Antibody Fv variants against the bacterial acetylase RimI

A methionine on a helix of RimI, the bacterial ribosomal protein S18 acetylase, lay where both chains of the starting antibody Fv met the target. All structures were computed rather than measured, as was every verdict on whether an edit strengthened, weakened or maintained binding.

Target sequence: MNCKCRIFKNDDIVALNNLIAELGYNVDQKELEKNIHEIQMRGGAIFTAEVGNEVVGSVCAIIDVRLAEGVYAEIVSLVVSSNHRGKGFGKELVHAAECWAKNHVKKIRVRANVTRTAAHSFYDALGFKEDKEQKVFIKYM

Starting design: VH: EVQLVESGGGLVQPGGSLRLSCAASGFTFSNHNMNWVRQAPGKGLEWVSWINSIGVFKYYADSVKGRFTISRDNAKNSLSLQMNSLRDEDTAVYYCARLGTGVDLYAMDVWGQGTTVTVSS VL: DIQMTQSPSSVSASVGDRVTITCRASQGISWWLAWYQQKPGKAPKFLIYAADNLHSGVPSRFSGSGSGTDFTLTISSLQPEDFATYYCLQYSGPLFTFGGGTKVEIK

A model of the two together, with the target as the first chain:
């Protein structure tokens, strides 16, 4: 496996949009570029995994601040191309996010749907500990 | 009414240290990422560093990484730049600059008048 | 690091002339480019953000264009107060880079 994880570059936009589409989201490319820029200006980071010159996966981490818990990083997106799953790319991407976060904060969090047992096993194998379950409520304004 | 005022410049020997300050007024300082930009005599602008609005993330140009430290005190509306191991090429006017926020703006929209640092034997 | 190549380094022009200044990025920066004006002894003045959006209060004779790697600042009819040095800034990621500057001088 010749995976190389690196920080996101603007040349990755098309590949990143394709990966996001694999997650089931349809985001206009111009809006994606605005979202990426906003993430970076708020102190977040995006890393990509490459095989040769092909981007095969991505991780996005943001900085979150809570009144009681203080400052931490959160992995908000992790995707590996369906053709490259099960080959350790997800592990390398999470490692890149952790290495980045260690320079800035003392803890990193991820949320996974309670029905996604494979995701739970993946993060457990990487040393994450289950913390809590929450219901997510949304109101459109 | 939006103002940034730099201070702390001066003459220092190579290898020395200096701390710059920037006082902000007329806006909500804690909403903005903040920058230092410098300009050597007769030369162009060079971005030095920025710090995010809550002070967690700090970025540096390669030319100053490891020697300079950006910090902020949101309670005092103050931005700082600690400069260590100064070199002749650090001689410049140093500007404090605000990064714009909101729907329209993510560039340096407000600048201070600058403070002069001279590194000389 | 993303490098910004700004040209020309200087231009000699008369009041009323159309002046065009270019910046080229070493890699794609989408539209995350700003333009600044600086007069001797003064701080830079913000002109344009996101390649083509005029900052509030900037005269309409200034315009910007471009995306990707190639960007242009145009002054459609040069005025006496426009003689200055102009800088581009890329801010596409966490590390910012200025162009080398273009000095617009009276002919």
């Amino acid at each position: 496996m010749n995976c190389k994880c690196r920080i996101f570059k603007n040349d990755d936009i098309v590949a990143l949009n394709n990966l996001i589409a694999e997650l089931g989201y349809n985001v206009d490319q111009k809006e994606l570029e605005k979202n990426i820029h906003e993430i970076q200006m708020r102190g977040g980071a995006i890393f990509t995994a490459e095989v040769g010159n092909e981007v095969v996966g991505s991780v996005c981490a943001i900085i979150d601040v809570r009144l009681a818990e203080g400052v931490y990083a959160e992995i908000v997106s992790l995707v590996v191309s369906s053709n490259h799953r099960g080959k350790g790319f997800g592990k390398e991407l999470v490692h890149a996010a952790e290495c980045w976060a260690k320079n800035h904060v003392k803890k990193i969090r991820v949320r996974a749907n309670v029905t996604r047992t494979a995701a739970h096993s993946f993060y457990d194998a990487l040393g994450f500990k289950e913390d809590k379950e929450q219901k997510v409520f949304i109101k459109y304004m | 009414e939006v103002q940034l005022v730099e201070s702390g410049g001066g003459l220092v020997q190579p290898g020395g240290s200096l701390r710059l300050s920037c006082a902000a007024s007329g806006f909500t300082f804690s909403n903005h990422n903040m920058n230092w930009v410098r300009q050597a005599p007769g030369k162009g602008l060079e971005w030095v560093s920025w710090i995010n609005s809550i002070g967690v993330f700090k970025y540096y140009a390669d030319s100053v990484k490891g020697r300079f430290t950006i910090s902020r005190d949101n309670a005092k509306n103050s931005l700082s730049l600690q400069m260590n191991s100064l070199r002749d090429e650090d001689t410049a006017v140093y500007y404090c600059a605000r990064l714009g926020t909101g729907v329209d703006l993510y560039a340096m929209d407000v600048w201070g008048q600058g403070t002069t640092v001279t590194v000389s034997s | 690091d993303i490098q910004m190549t700004q040209s020309p380094s200087s231009v000699s022009a008369s009041v009323g002339d159309r002046v065009t200044i270019t910046c080229r990025a070493s890699q794609g920066i989408s539209w995350w480019l700003a333009w600044y004006q600086q007069k001797p002894g003064k701080a830079p003045k913000f002109l344009i953000y996101a390649a083509d959006n005029l900052h509030s209060g900037v005269p309409s004779r200034f315009s910007g264009s471009g995306s990707g790697t190639d960007f242009t600042l145009t002054i459609s009819s040069l005025q006496p107060e426009d003689f200055a040095t102009y800088y581009c800034l890329q801010y596409s990621g966490p590390l910012f880079t200025f162009g080398g500057g273009t000095k617009v001088e009276i002919k």

HC and LC mark the binder's heavy and light chains, each numbered sequentially, and residues without a prefix belong to RimI. Each trial was compared with the parent sequence, the best design up to that point, and only edits that ranked higher were kept.

Trial 1 combined HC Phe57His in CDR-H2 with LC Phe96Leu in CDR-L3. The HC phenylalanine had rested against Gly43, Ile63, Trp100 and His104, and the LC one against Met41. The pair ranked far lower. No reliable pose emerged, and although weaker nonpolar packing was a plausible cause, neither edit could be singled out.

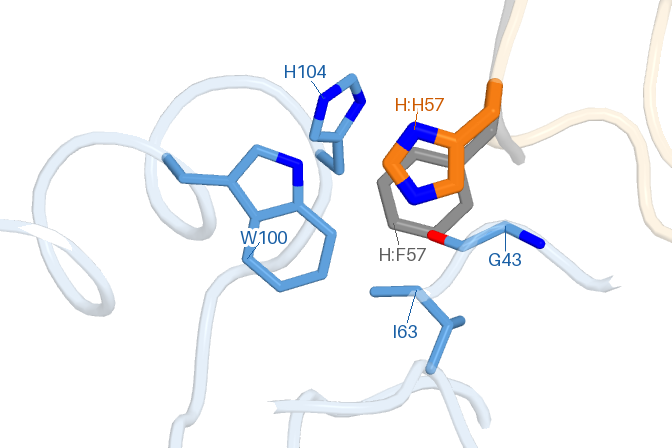
HC Phe57His is shown with Gly43, Ile63, Trp100 and His104, with the old side chain gray, the new one orange and the target residues blue. The close-ups each come from a single predicted structure, whose polar contacts are dashed; the description keeps to bonds found in a majority of the models.

Trial 2 made HC Gly102Lys at a CDR-H3 position with no consistent target contact. It ranked higher and became the parent sequence. The lysine found no regular partner either, so contacts did not explain the gain. Replacing glycine may have restrained the loop.

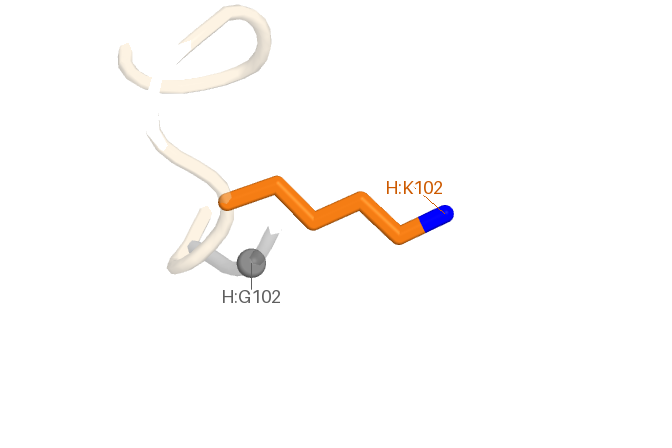
HC Gly102Lys is shown with no target residue near enough to draw.

In trial 3, HC Val103Tyr changed the next residue, which also lacked a lasting contact. The variant ranked lower. It could not be placed confidently on RimI, perhaps because the larger ring crowded the loop or the facing helix.

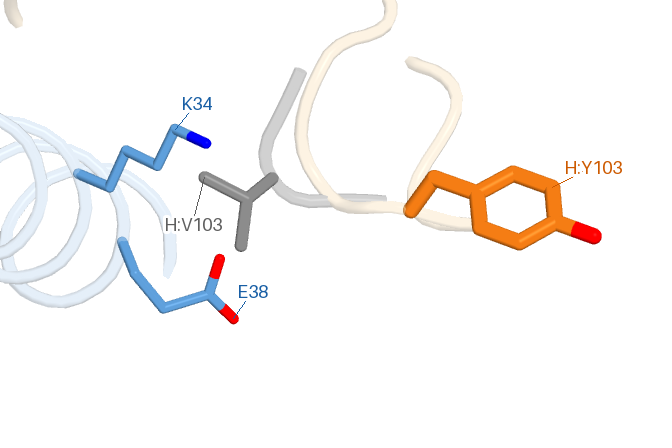
HC Val103Tyr is laid onto the parent's pose beside Lys34 and Glu38.

Trial 4 paired LC Tyr91Asn with LC Phe96Ile. The tyrosine had lain against His37 and hydrogen-bonded to it through its own backbone, while the phenylalanine met Met41. This design ranked far lower and had no dependable pose. Removing two aromatic rings probably cost packing along the helix, though their shares were unknown.

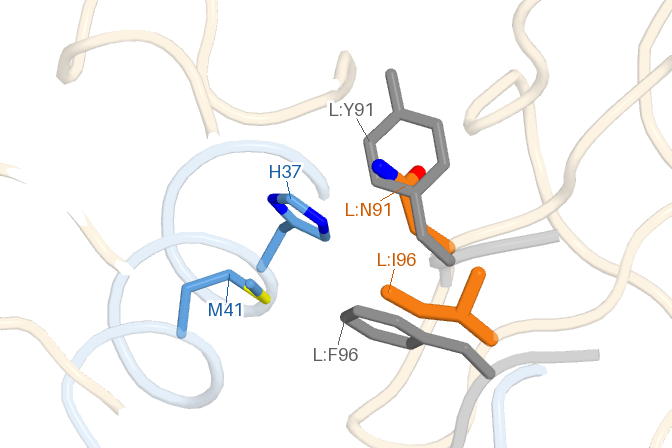
LC Tyr91Asn and LC Phe96Ile appear with His37 and Met41.

Trial 5 introduced LC Ile29Val and LC Ser92Thr. The isoleucine had grazed Asn10, and the serine had hydrogen-bonded to it. The ranking was about the same. Valine still grazed Asn10, while threonine lost the bond and only brushed Asn10, His37, Gln40 and Met41, suggesting that this bond mattered little.

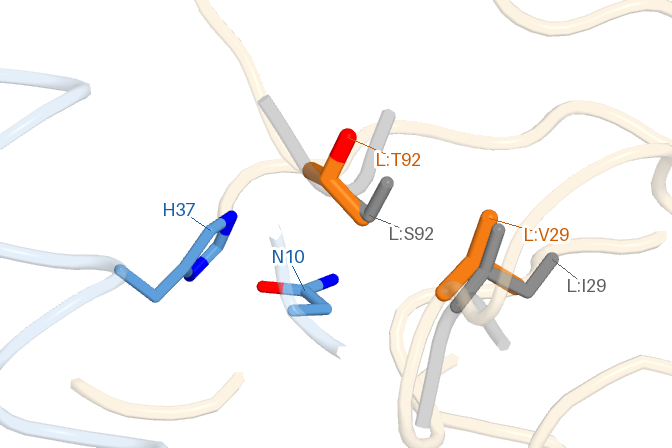
LC Ser92Thr and LC Ile29Val appear with Asn10 and His37.

Trial 6 joined HC Asn33Asp in CDR-H1 with LC Ile29Thr. The asparagine had hydrogen-bonded to the Met41 backbone, and the isoleucine had lightly touched Asn10. Together the edits ranked far lower, leaving no trustworthy pose. Aspartate would be a poor partner for a backbone carbonyl, but the polar threonine might also have unsettled CDR-L1.

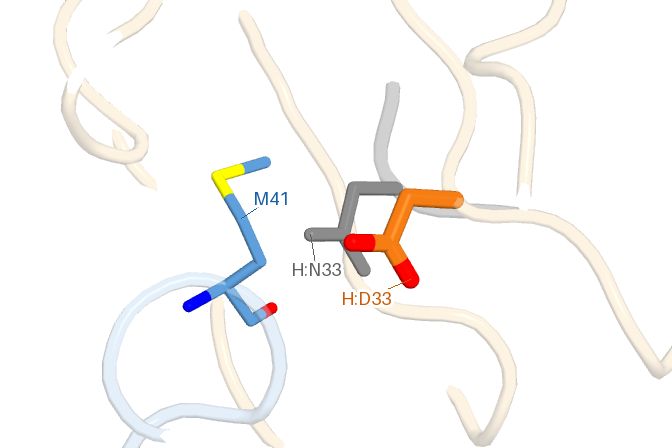
HC Asn33Asp is shown beside Met41.

In trial 7, HC Tyr106Ile replaced a CDR-H3 ring that had covered His37, Glu38 and Met41 and hydrogen-bonded to Glu38. It ranked far lower. Its placement was uncertain, but a branched, nonpolar side chain probably suited this partly polar patch badly, having no way to form a hydrogen bond.

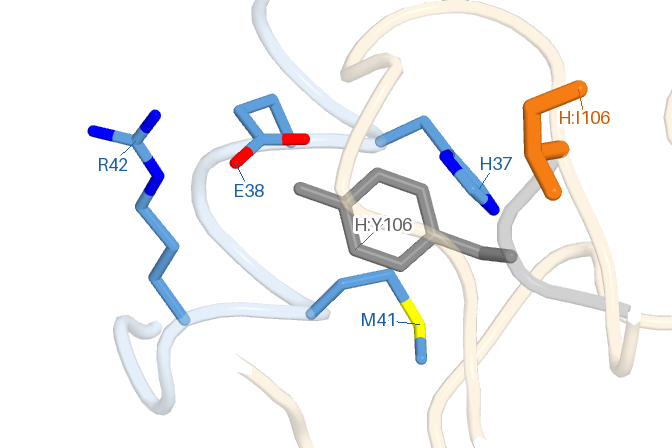
HC Tyr106Ile is shown with His37, Glu38, Met41 and Arg42.

Trial 8 made HC Phe57Val, removing the ring that lay against Gly43, Ile63, Trp100 and His104. The result ranked far higher and became the parent sequence. Valine kept all those contacts except Trp100, and neighboring HC Val56 gained packing against Ile63 and Val71. The compact side chain seemed to let CDR-H2 settle better onto the target's strands.

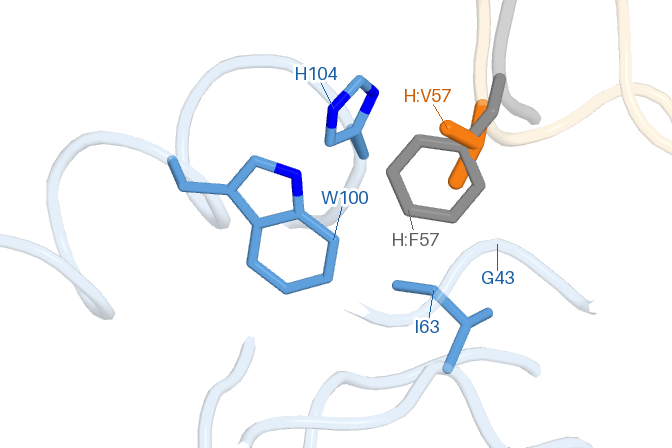
HC Phe57Val is shown with Gly43, Ile63, Trp100 and His104.

Trial 9 applied LC Ile29Val alone, where isoleucine had skimmed Asn10. It ranked about level with the parent sequence. The light touch remained, and the LC Gly28 backbone gained a hydrogen bond to Asn10, which apparently added little.

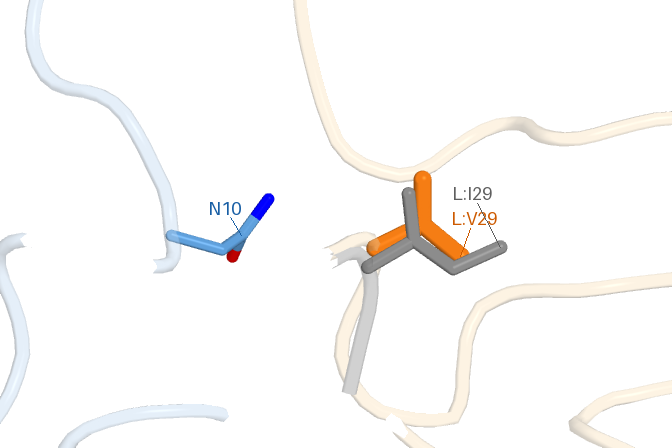
LC Ile29Val appears beside Asn10.

In trial 10, HC Val57Leu lengthened the side chain touching Gly43, Ile63 and His104. This variant ranked far lower. Leucine reached Trp100 but left Ile63, and HC Trp50 lost its packing against Met41, although LC Gly28 bonded to Asn10. Phenylalanine had also reached Trp100, so the longer side chains may both have held the loop in a less favorable position.

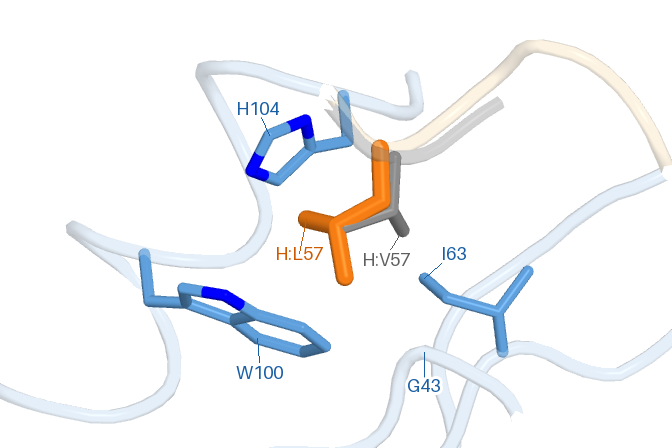
HC Val57Leu is shown with Gly43, Ile63, Trp100 and His104.

Trial 11 made HC Lys58Arg at a residue in marginal contact with His104. The ranking hardly moved. Arginine kept both the positive charge and the faint contact, so the target probably met much the same surface.

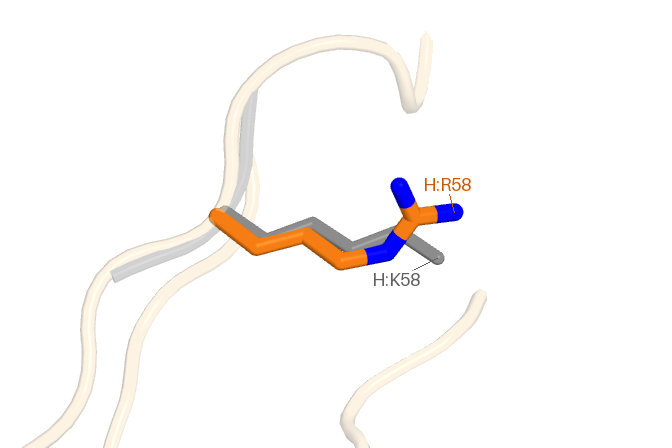
HC Lys58Arg is shown with no target residue within drawing distance.

Trial 12 introduced HC Tyr106Glu, replacing the ring that spanned His37, Glu38 and Met41 and bonded to Glu38. It ranked about the same. Glutamate hydrogen-bonded to His37 and still lay against Met41, but sat near the like charge of Glu38. HC Lys102 lost the packing it had by then acquired on Glu38, while LC Gly28, LC Trp32 and LC Pro94 gained contacts with Asn10, Lys34 and Gln40, respectively. These gains may have offset the repulsion, and glutamate, unlike isoleucine, could still hydrogen-bond to the helix.

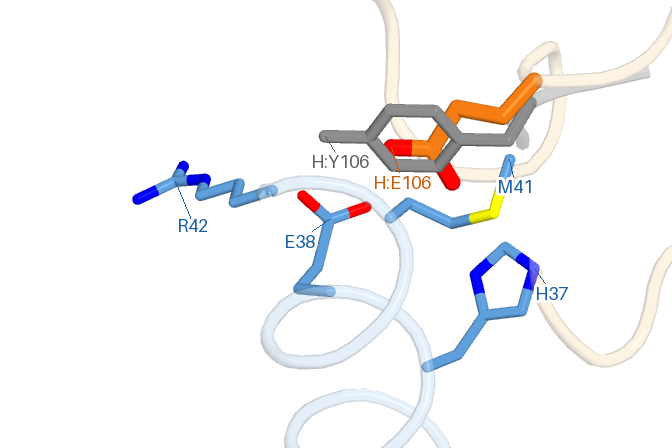
HC Tyr106Glu is shown with His37, Glu38, Met41 and Arg42.

Trial 13 combined HC Lys102Ser with LC Ile29Val. The lysine had leaned on Glu38, and the isoleucine had grazed Asn10. The rank was essentially unchanged. Serine only brushed Glu38, valine still grazed Asn10, and LC Gly28 again bonded to Asn10. Since the valine edit alone had been neutral, lysine's charge appeared dispensable, consistent with the earlier gain coming from the removal of glycine.

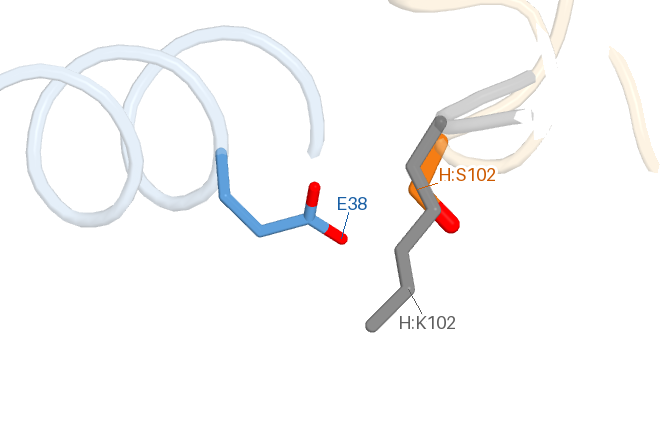
HC Lys102Ser appears beside Glu38.

In trial 14, LC Trp32His altered a CDR-L1 residue that rested against His37. The design ranked lower. Histidine kept that contact and LC Gly28 gained its bond to Asn10, so the contacts gave no clear explanation. The smaller, more polar ring may have covered the helix less well.

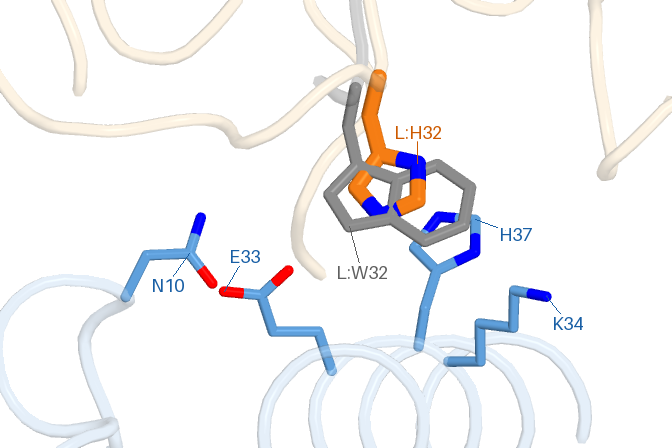
LC Trp32His is shown with Asn10, Glu33, Lys34 and His37.

Trial 15 paired HC Lys58Thr with LC Gly93His. The lysine had just reached His104, and the glycine had skimmed Gln40 and Met41. The pair ranked higher and was kept. Threonine still only grazed His104, whereas histidine settled against Gln40. That glutamine also gained packing from LC Pro94 and a hydrogen bond with the LC Ser92 backbone, and HC Asn52 bonded to the Arg42 backbone. Both edited loops seemed to fit more closely, so neither edit could take sole credit.

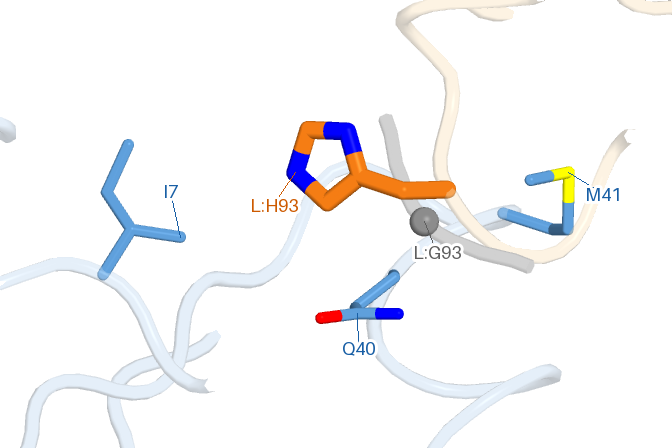
LC Gly93His is shown with Ile7, Gln40 and Met41.

The best design overall carried HC Phe57Val, HC Lys58Thr, HC Gly102Lys and LC Gly93His. It ranked far higher than the start and had a confidently predicted interface.

Final design: VH: EVQLVESGGGLVQPGGSLRLSCAASGFTFSNHNMNWVRQAPGKGLEWVSWINSIGVVTYYADSVKGRFTISRDNAKNSLSLQMNSLRDEDTAVYYCARLGTKVDLYAMDVWGQGTTVTVSS VL: DIQMTQSPSSVSASVGDRVTITCRASQGISWWLAWYQQKPGKAPKFLIYAADNLHSGVPSRFSGSGSGTDFTLTISSLQPEDFATYYCLQYSHPLFTFGGGTKVEIK

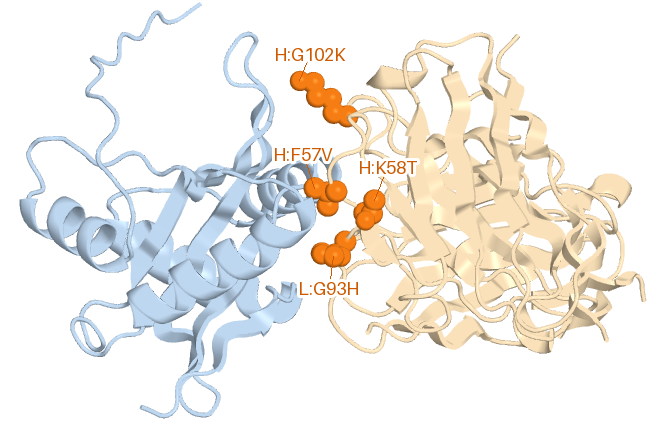
The whole final complex is shown with the target pale blue, the binder pale orange and the side chains that differ from the start as orange spheres.

The predictions favored a binder that lined the target's helix with aromatic rings: HC Trp50 on Met41, HC Tyr106 across His37, Glu38 and Met41, LC Trp32 and LC Tyr91 on His37, and LC Trp31 on Lys30, Glu33 and Lys34. HC Asn33 and HC Asn52 added hydrogen bonds to the target backbone. The clearest preference was for compact valine at HC position 57, beside HC Val56 on Ile63. HC position 106 appeared to need a hydrogen-bonding side chain, and HC position 102 did better without glycine. LC His93 and HC Thr58 were supported only as a pair.

The predictions disfavored leucine or phenylalanine at HC position 57, tyrosine at HC position 103, isoleucine at HC position 106 and histidine at LC position 32. Replacing HC Asn33, LC Tyr91 or LC Phe96 also looked costly to predicted binding, though that evidence came only from paired edits.